Engineer: This site on a DOMON-like domain-containing protein from unclassified Gammaproteobacteria mixes acids and arginines with aromatic side chains, so a binder has to accommodate charges of either sign while covering greasy surface. Our binder is a nanobody, numbered sequentially along its chain rather than by an antibody scheme.

Target: MSLPAATTLLCSYSLHGEVGRVLLSGPGDGHRADGLWRHTCFEAFIAAPGVPGYFEFNFSPTLAWAAYQFTDYRDGMAPASLTRAPGLQVRRSSEQLELTATVHLGGLTGLSEAPALRLALAAAIEDDRGRLSYWALEHPPGRPDFHHPESFTMELRRT

Starting nanobody: QVQLQESGGGLVQAGGSLRLSCTTSGLTSYRSSVSWFRQAPGEEREFVGAIDVYFGTADYADSVKGRFTISRDNAKNTFYLQMNSLKTEDTAVYYCAAVDFGFGRFADLYDYWGQGTQVTVSS

Folding the sequences together gives this model.
Amino acid sequence: MSLPAATTLLCSYSLHGEVGRVLLSGPGDGHRADGLWRHTCFEAFIAAPGVPGYFEFNFSPTLAWAAYQFTDYRDGMAPASLTRAPGLQVRRSSEQLELTATVHLGGLTGLSEAPALRLALAAAIEDDRGRLSYWALEHPPGRPDFHHPESFTMELRRT
Amino acid sequence: QVQLQESGGGLVQAGGSLRLSCTTSGLTSYRSSVSWFRQAPGEEREFVGAIDVYFGTADYADSVKGRFTISRDNAKNTFYLQMNSLKTEDTAVYYCAAVDFGFGRFADLYDYWGQGTQVTVSS
């Protein structure tokens, strides 16, 4: 018997403006690496309603990536055990940076069979002066807290 | 509630070494960072270095690279600034600072600050 059919999640990020002023430094070559959020990094947080815990994915424009699982809000963090690495594609011009990440949900505990998923999408953008700015789809007032349950504001339903 | 307390400041001769401590409580996020800043009289606060609490990766200002090292204890509650080959221009009040989510060299990133400890480097 195979695993249940994997659901593939496509995360697309587009940055517009003076992209040449965005630092794209950090680990490269498609390796799994930690701490990518300390540099330019696109992020996805994935949970299922009624299932404890969630997953965090980090995607670097250098094609490095990371995945973590949490057993509760900011608790029990460990590297996620994946059956398949996320697929990354990056396109860049002087005025646009696009990153597309394919996330395979099969093997993600509690997510592969869930009738719905809750998502938060975010980015850390480092400019050529080394200043990071954080961008979120939605978050509580104040500095973004992507791990807070209220930050998981997007829902996808299986058909 | 996050709380920070510095210790270990004092008077030291140029070329000497000093270790500062920052004892923390209440930092819980894996994306927390602890940093050191310094401020000489009449100057703006200057970044010295920062450490990622969970993974232990550090970044340093160019003026201190190779001379200063940030480390932590096994319980991740105390962070150290080891200052070697001290120069008179290192004289300042040293502050530790922390944030629950972030990493970087700009002071406005950090939400929590210690009271500071004076380091004086004599010639």

Analyst: All the structures and binding outcomes we discuss are computed, and none is measured. At the outset, the nanobody's CDR1 loop reaches the target's glutamates, while CDR2 and CDR3 offer aromatic rings, plus aspartates that pair with target arginines. Each round is judged against the incumbent, the best design so far.

Engineer: Does binding get worse or better with F55W+F101L?

Analyst: Worse, most likely. In the incumbent, CDR2's Phe55 rests against the target's Asp34, Tyr68 and Met77, and CDR3's Phe101 against target Tyr134. The variant cannot be placed reliably, so either the enlarged ring or the lost one could be responsible.

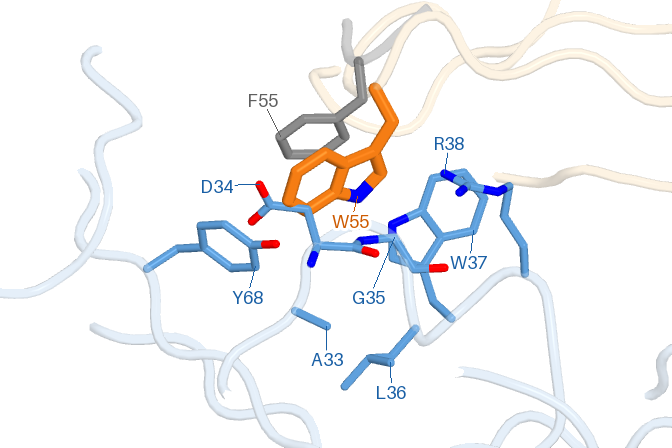
F55W laid onto the earlier pose near Asp34, Trp37 and Tyr68, with the old side chain gray, the new orange and target residues blue. Dashes in these pictures mark polar contacts in a single prediction; the text goes by what most predictions agree on, which may be fewer bonds.

Engineer: Does F106Y give better affinity than the incumbent has?

Analyst: No, poorer predicted affinity. Phe106 in CDR3 lies against target Arg131. Tyrosine adds only a hydroxyl, yet no dependable pose emerges, and the contacts don't explain why.

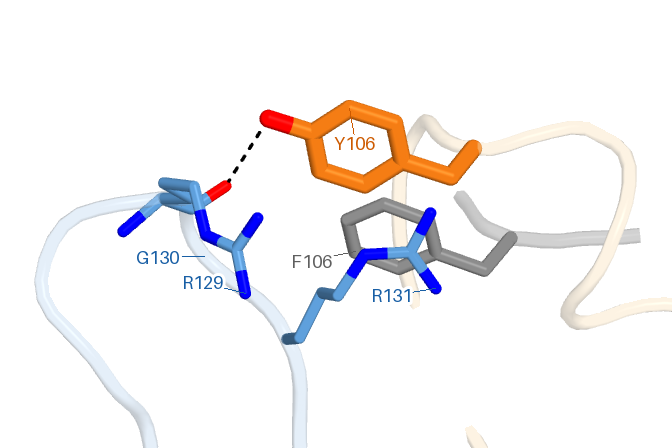
F106Y beside target Arg129, Gly130 and Arg131.

Engineer: Is Y30H an improvement?

Analyst: No, a predicted step backward. Tyr30 in CDR1 hydrogen-bonds to target Glu56 and nestles among Phe70, Met77 and His147. The histidine variant's pose is uncertain, but a shorter, more polar ring may struggle to do both jobs.

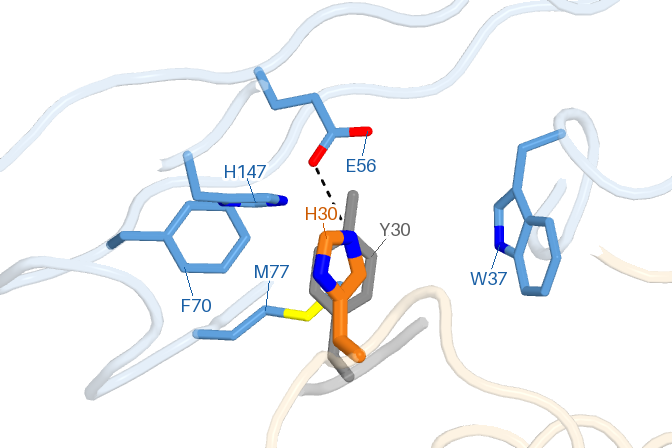
Y30H among target Glu56, Phe70, Met77 and His147.

Engineer: Worse or better with F103W+L109Y?

Analyst: Far better, most likely, and this becomes the incumbent. In CDR3, Phe103 touched target Trp37 and Arg38; tryptophan spans Arg38 and Leu132. Leu109 only grazed target Arg143, whereas tyrosine lies against Arg131 and Leu132, hydrogen-bonds to Leu132's backbone, and bonds to Arg143 through its own backbone. The binder's Tyr30 and Phe55 also reach target Trp37, and its Asp100 pairs with target Arg74. Broader coverage plausibly helps, though the credit cannot be divided.

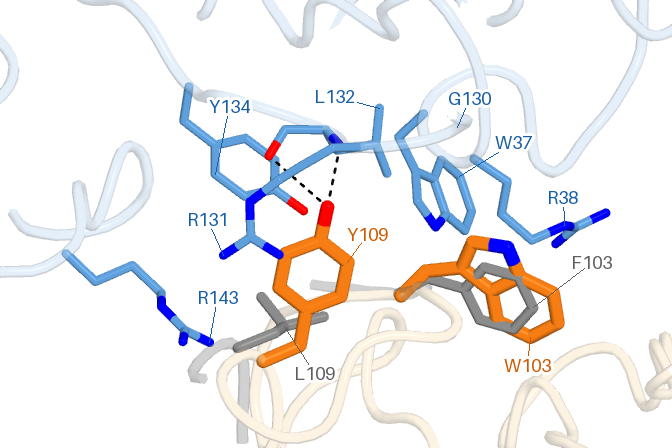
F103W+L109Y with target Arg38, Arg131, Leu132 and Arg143.

Engineer: Does R31Q+F55R bring better affinity?

Analyst: No, far poorer predicted affinity, with no trustworthy pose. Arg31 in CDR1 leans on target Trp37 and forms salt bridges with Glu43 and Glu56, which neutral glutamine cannot do. Meanwhile a charge replaces the binder's Phe55 beside target Trp37 and Tyr68. Either could be costly.

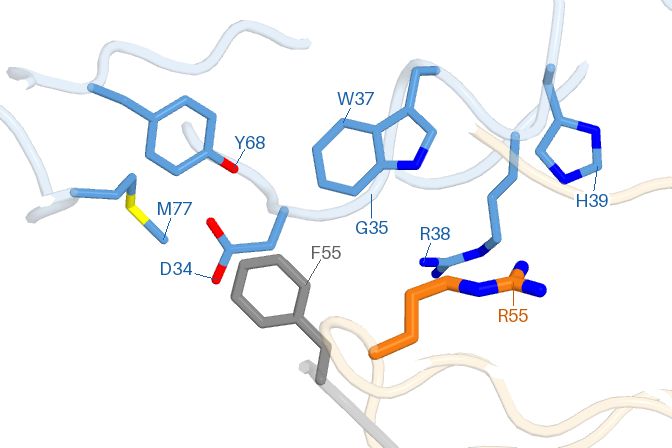
F55R laid onto the earlier pose near target Asp34, Trp37 and Tyr68.

Engineer: Does D52S improve on the incumbent?

Analyst: No, it's modelled as a step backward. Asp52 in CDR2 pairs with target Arg38; serine touches Trp37 instead. The binder's Tyr30 and Phe55 shift contacts, its Thr57 loses a hydrogen bond to Arg38, and its Asp100 lets go of target Arg74. That wider disturbance may matter more than the charge.

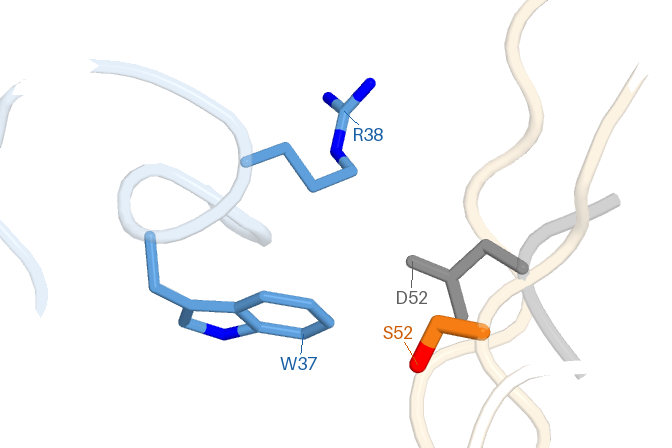
D52S near target Trp37 and Arg38.

Engineer: Is binding worse or better with F55I?

Analyst: Far worse, most likely. The binder's Phe55 sits against target Asp34, Trp37 and Tyr68, and the isoleucine variant finds no convincing placement. Both side chains are hydrophobic, so the flat ring's shape seems to matter.

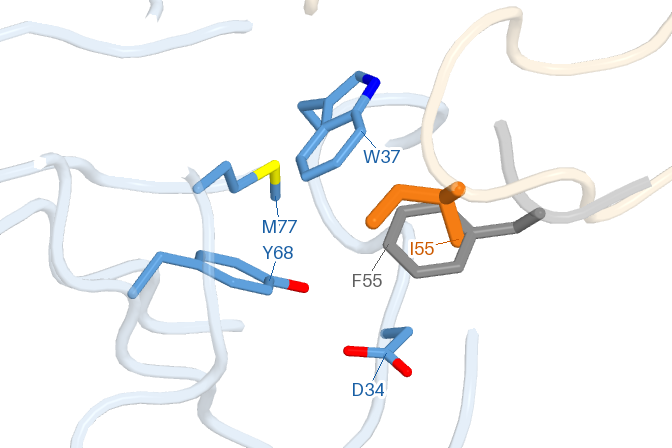
F55I near target Asp34, Trp37, Tyr68 and Met77.

Engineer: Does T57Q give better affinity?

Analyst: Yes, better predicted affinity, so it carries forward. Like threonine, glutamine at this CDR2 position lies along target Arg38 and hydrogen-bonds to it, but it also reaches the backbone of Asp34. That reach apparently outweighs losing the links from binder Asp100 to target Arg74 and binder Tyr109 to target Arg143.

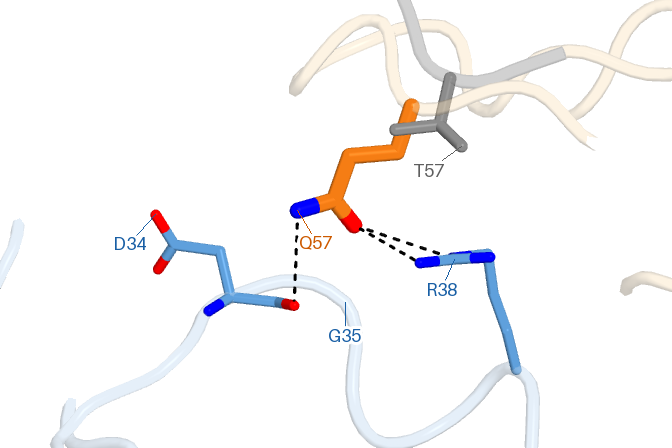
T57Q with target Asp34, Gly35 and Arg38.

Engineer: Is R31G+D108Y an improvement?

Analyst: No, a large predicted step backward. Glycine removes the side chain that engages target Trp37, Glu43 and Glu56, while tyrosine removes the CDR3 acid paired with target Arg131. With no credible pose, the losses cannot be separated.

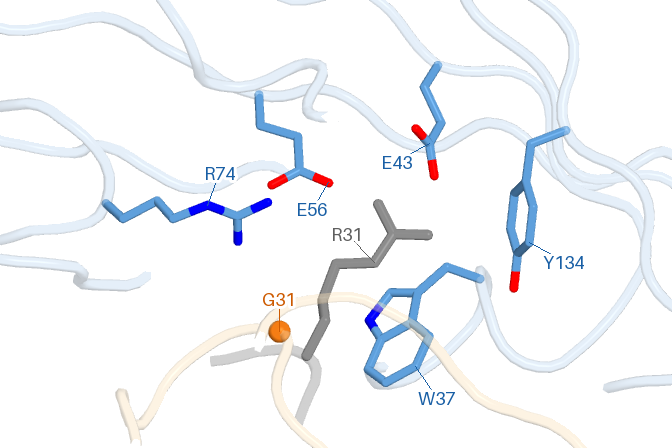
R31G near target Trp37, Glu43 and Glu56.

Engineer: Worse or better with D52N?

Analyst: Better, most likely, making it the new incumbent. The salt bridge to target Arg38 gives way to contact with Trp37. Serine made the same trade and fared worse, though before T57Q. Perhaps asparagine succeeds by preserving aspartate's shape and leaving the other contacts undisturbed.

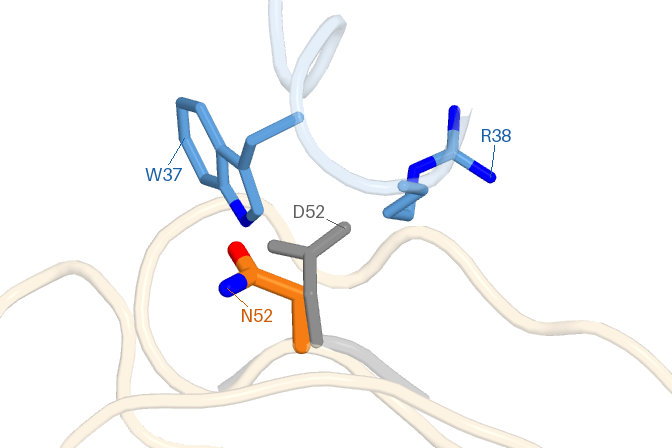
D52N near target Trp37 and Arg38.

Engineer: Does R31K offer better affinity?

Analyst: No, poorer computed affinity. Lysine still touches target Trp37 and pairs with Glu43 and Glu56, so the contacts alone don't explain it. Arginine's broad, flat guanidinium may bridge those acids better than a compact amine.

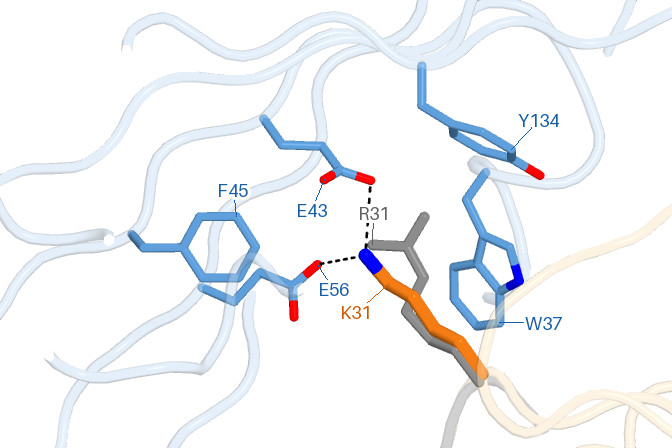
R31K with target Trp37, Glu43 and Glu56.

Engineer: Is D108S an improvement?

Analyst: No, a predicted setback. The salt bridge to target Arg131 disappears, and serine finds no lasting partner. The binder's Trp103 slips off target Leu132 and its Tyr109 off Arg131, although its Phe101 gains target Arg74 and His147. The acid may steady this stretch of CDR3.

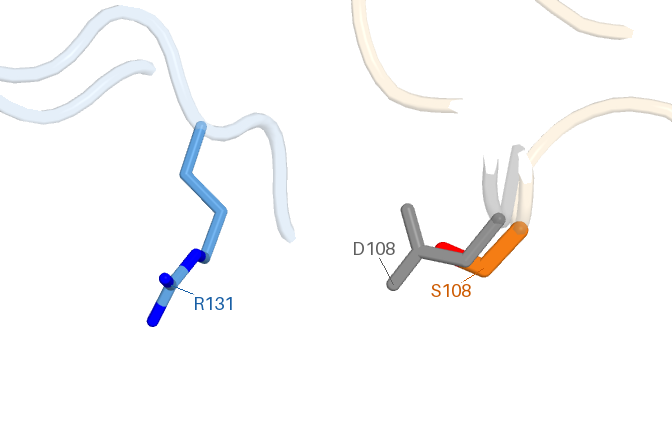
D108S beside target Arg131.

Engineer: Does binding get worse or better with Y30N+D111E?

Analyst: Far worse, most likely, and the pose is unresolved. Asparagine gives up the ring that bonds to target Glu56 amid Tyr68, Phe70, Met77 and His147. Glutamate lengthens the CDR3 acid paired with target Arg143. The earlier histidine result casts suspicion on position 30, without clearing D111E.

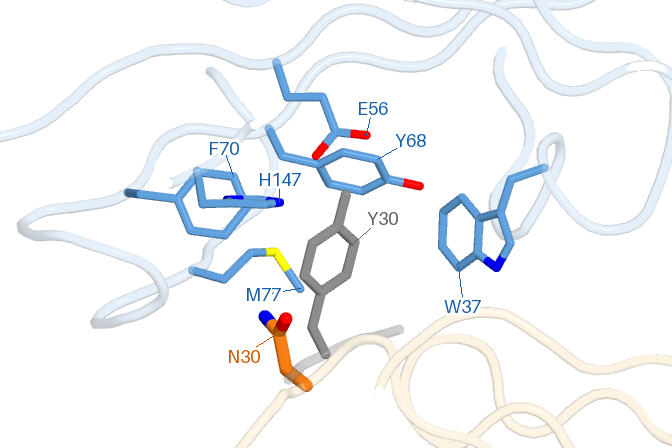
Y30N laid onto the earlier pose among target Glu56, Tyr68, Phe70 and His147.

Engineer: Does Y54E+Y109E give better affinity than the incumbent has?

Analyst: Yes, better predicted affinity, and both are kept. In CDR2, Glu54 touches target Met77 as tyrosine did. Glu109 surrenders tyrosine's packing and its bond to target Leu132, merely brushing Arg131, Leu132 and Arg143. Elsewhere, binder Tyr30 settles against target Glu56 and bonds through its backbone to Arg74, while binder Phe55 reaches target Gly35. Extra negative charge may suit the arginine-rich surface, but neither glutamate forms a salt bridge, and neither is tested alone.

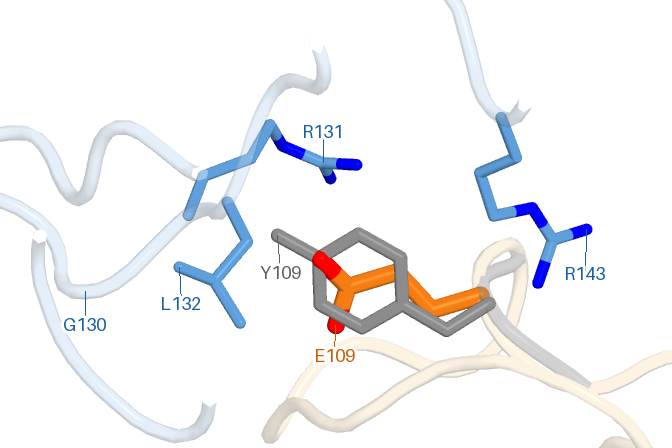
Y109E near target Arg131, Leu132 and Arg143.

Engineer: Is S32D an improvement?

Analyst: No, a step backward in the predictions. Ser32 in CDR1 skims target Arg74, but aspartate holds no stable contact. Binder Phe101 gains target His147, while Tyr30 and Phe55 lose the contacts they have just acquired. An arginine nearby evidently doesn't guarantee an acid a partner.

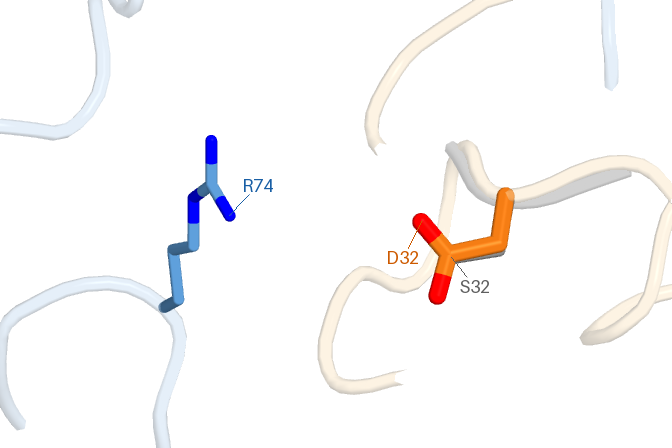
S32D beside target Arg74.

Engineer: Worse or better with D108T?

Analyst: Worse, most likely. The salt bridge to target Arg131 becomes a hydrogen bond. The backbones of binder Tyr30 and Asp100 also release target Arg74, and binder Phe55 leaves target Gly35. Together with serine, this suggests that a hydroxyl cannot replace the charge.

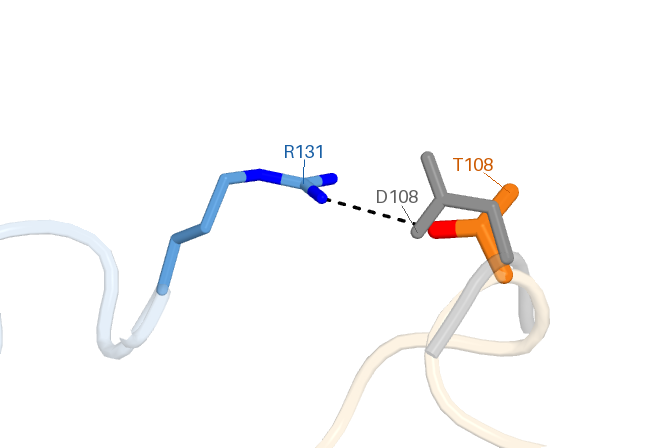
D108T beside target Arg131.

Engineer: Does Q57T give better affinity?

Analyst: No, far poorer predicted affinity. Glutamine bonds to target Arg38 and the Asp34 backbone, while the restored threonine scarcely reaches Arg38. Binder Tyr30 loses target Tyr68 and Arg74, and binder Phe55 loses target Gly35. The longer side chain appears to matter even more in this setting.

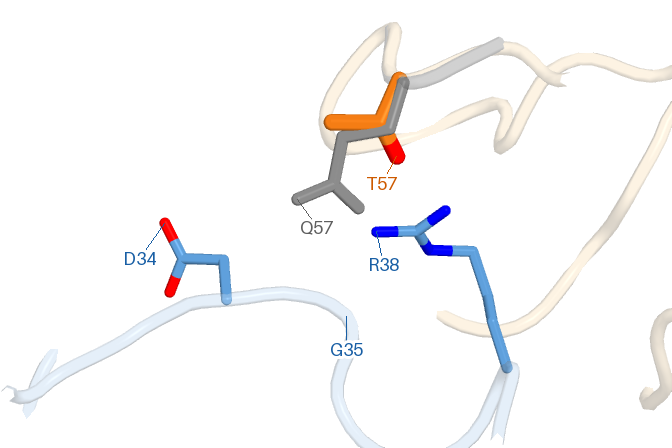
Q57T with target Asp34, Gly35 and Arg38.

Engineer: Which design comes out best overall?

Analyst: The one carrying D52N+Y54E+T57Q+F103W+L109E relative to the start. It is predicted to bind far better than the original, with a confidently modelled interface.

Final nanobody: QVQLQESGGGLVQAGGSLRLSCTTSGLTSYRSSVSWFRQAPGEEREFVGAINVEFGQADYADSVKGRFTISRDNAKNTFYLQMNSLKTEDTAVYYCAAVDFGWGRFADEYDYWGQGTQVTVSS

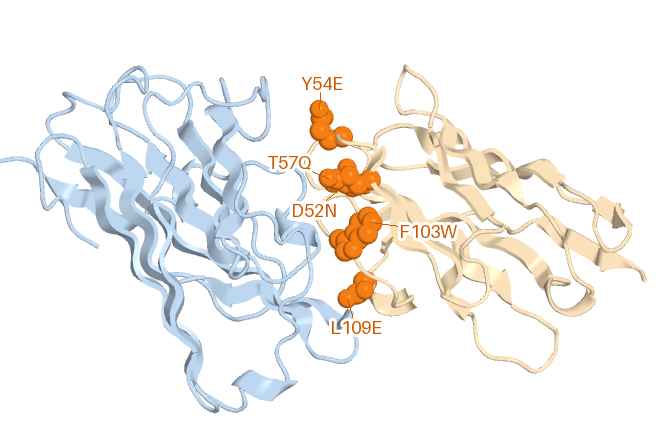
The final complex, with the target pale blue, the binder pale orange and side chains that differ from the start as orange spheres.

Engineer: What does this target want from a binder?

Analyst: The predictions favor tyrosine at binder position 30, bonding to target Glu56 from within an aromatic pocket, and arginine at 31, bridging target Glu43 and Glu56. In CDR2, they favor phenylalanine at 55 against target Trp37 and Tyr68, asparagine at 52, and glutamine at 57, long enough to link target Arg38 with the Asp34 backbone.

In CDR3, they favor phenylalanine at 106 and aspartate at 108, both meeting target Arg131. Aspartates at 100 and 111 pair with target Arg74 and Arg143, though their worth is never isolated. Tryptophan at 103 and glutamates at 54 and 109 are supported only as parts of paired substitutions.

The predictions argue against shrinking the ring at 30, replacing the ring at 55, neutralizing 108, shortening 57 or placing an acid at 32. Even conservative swaps, lysine at 31 or tyrosine at 106, are expected to weaken binding.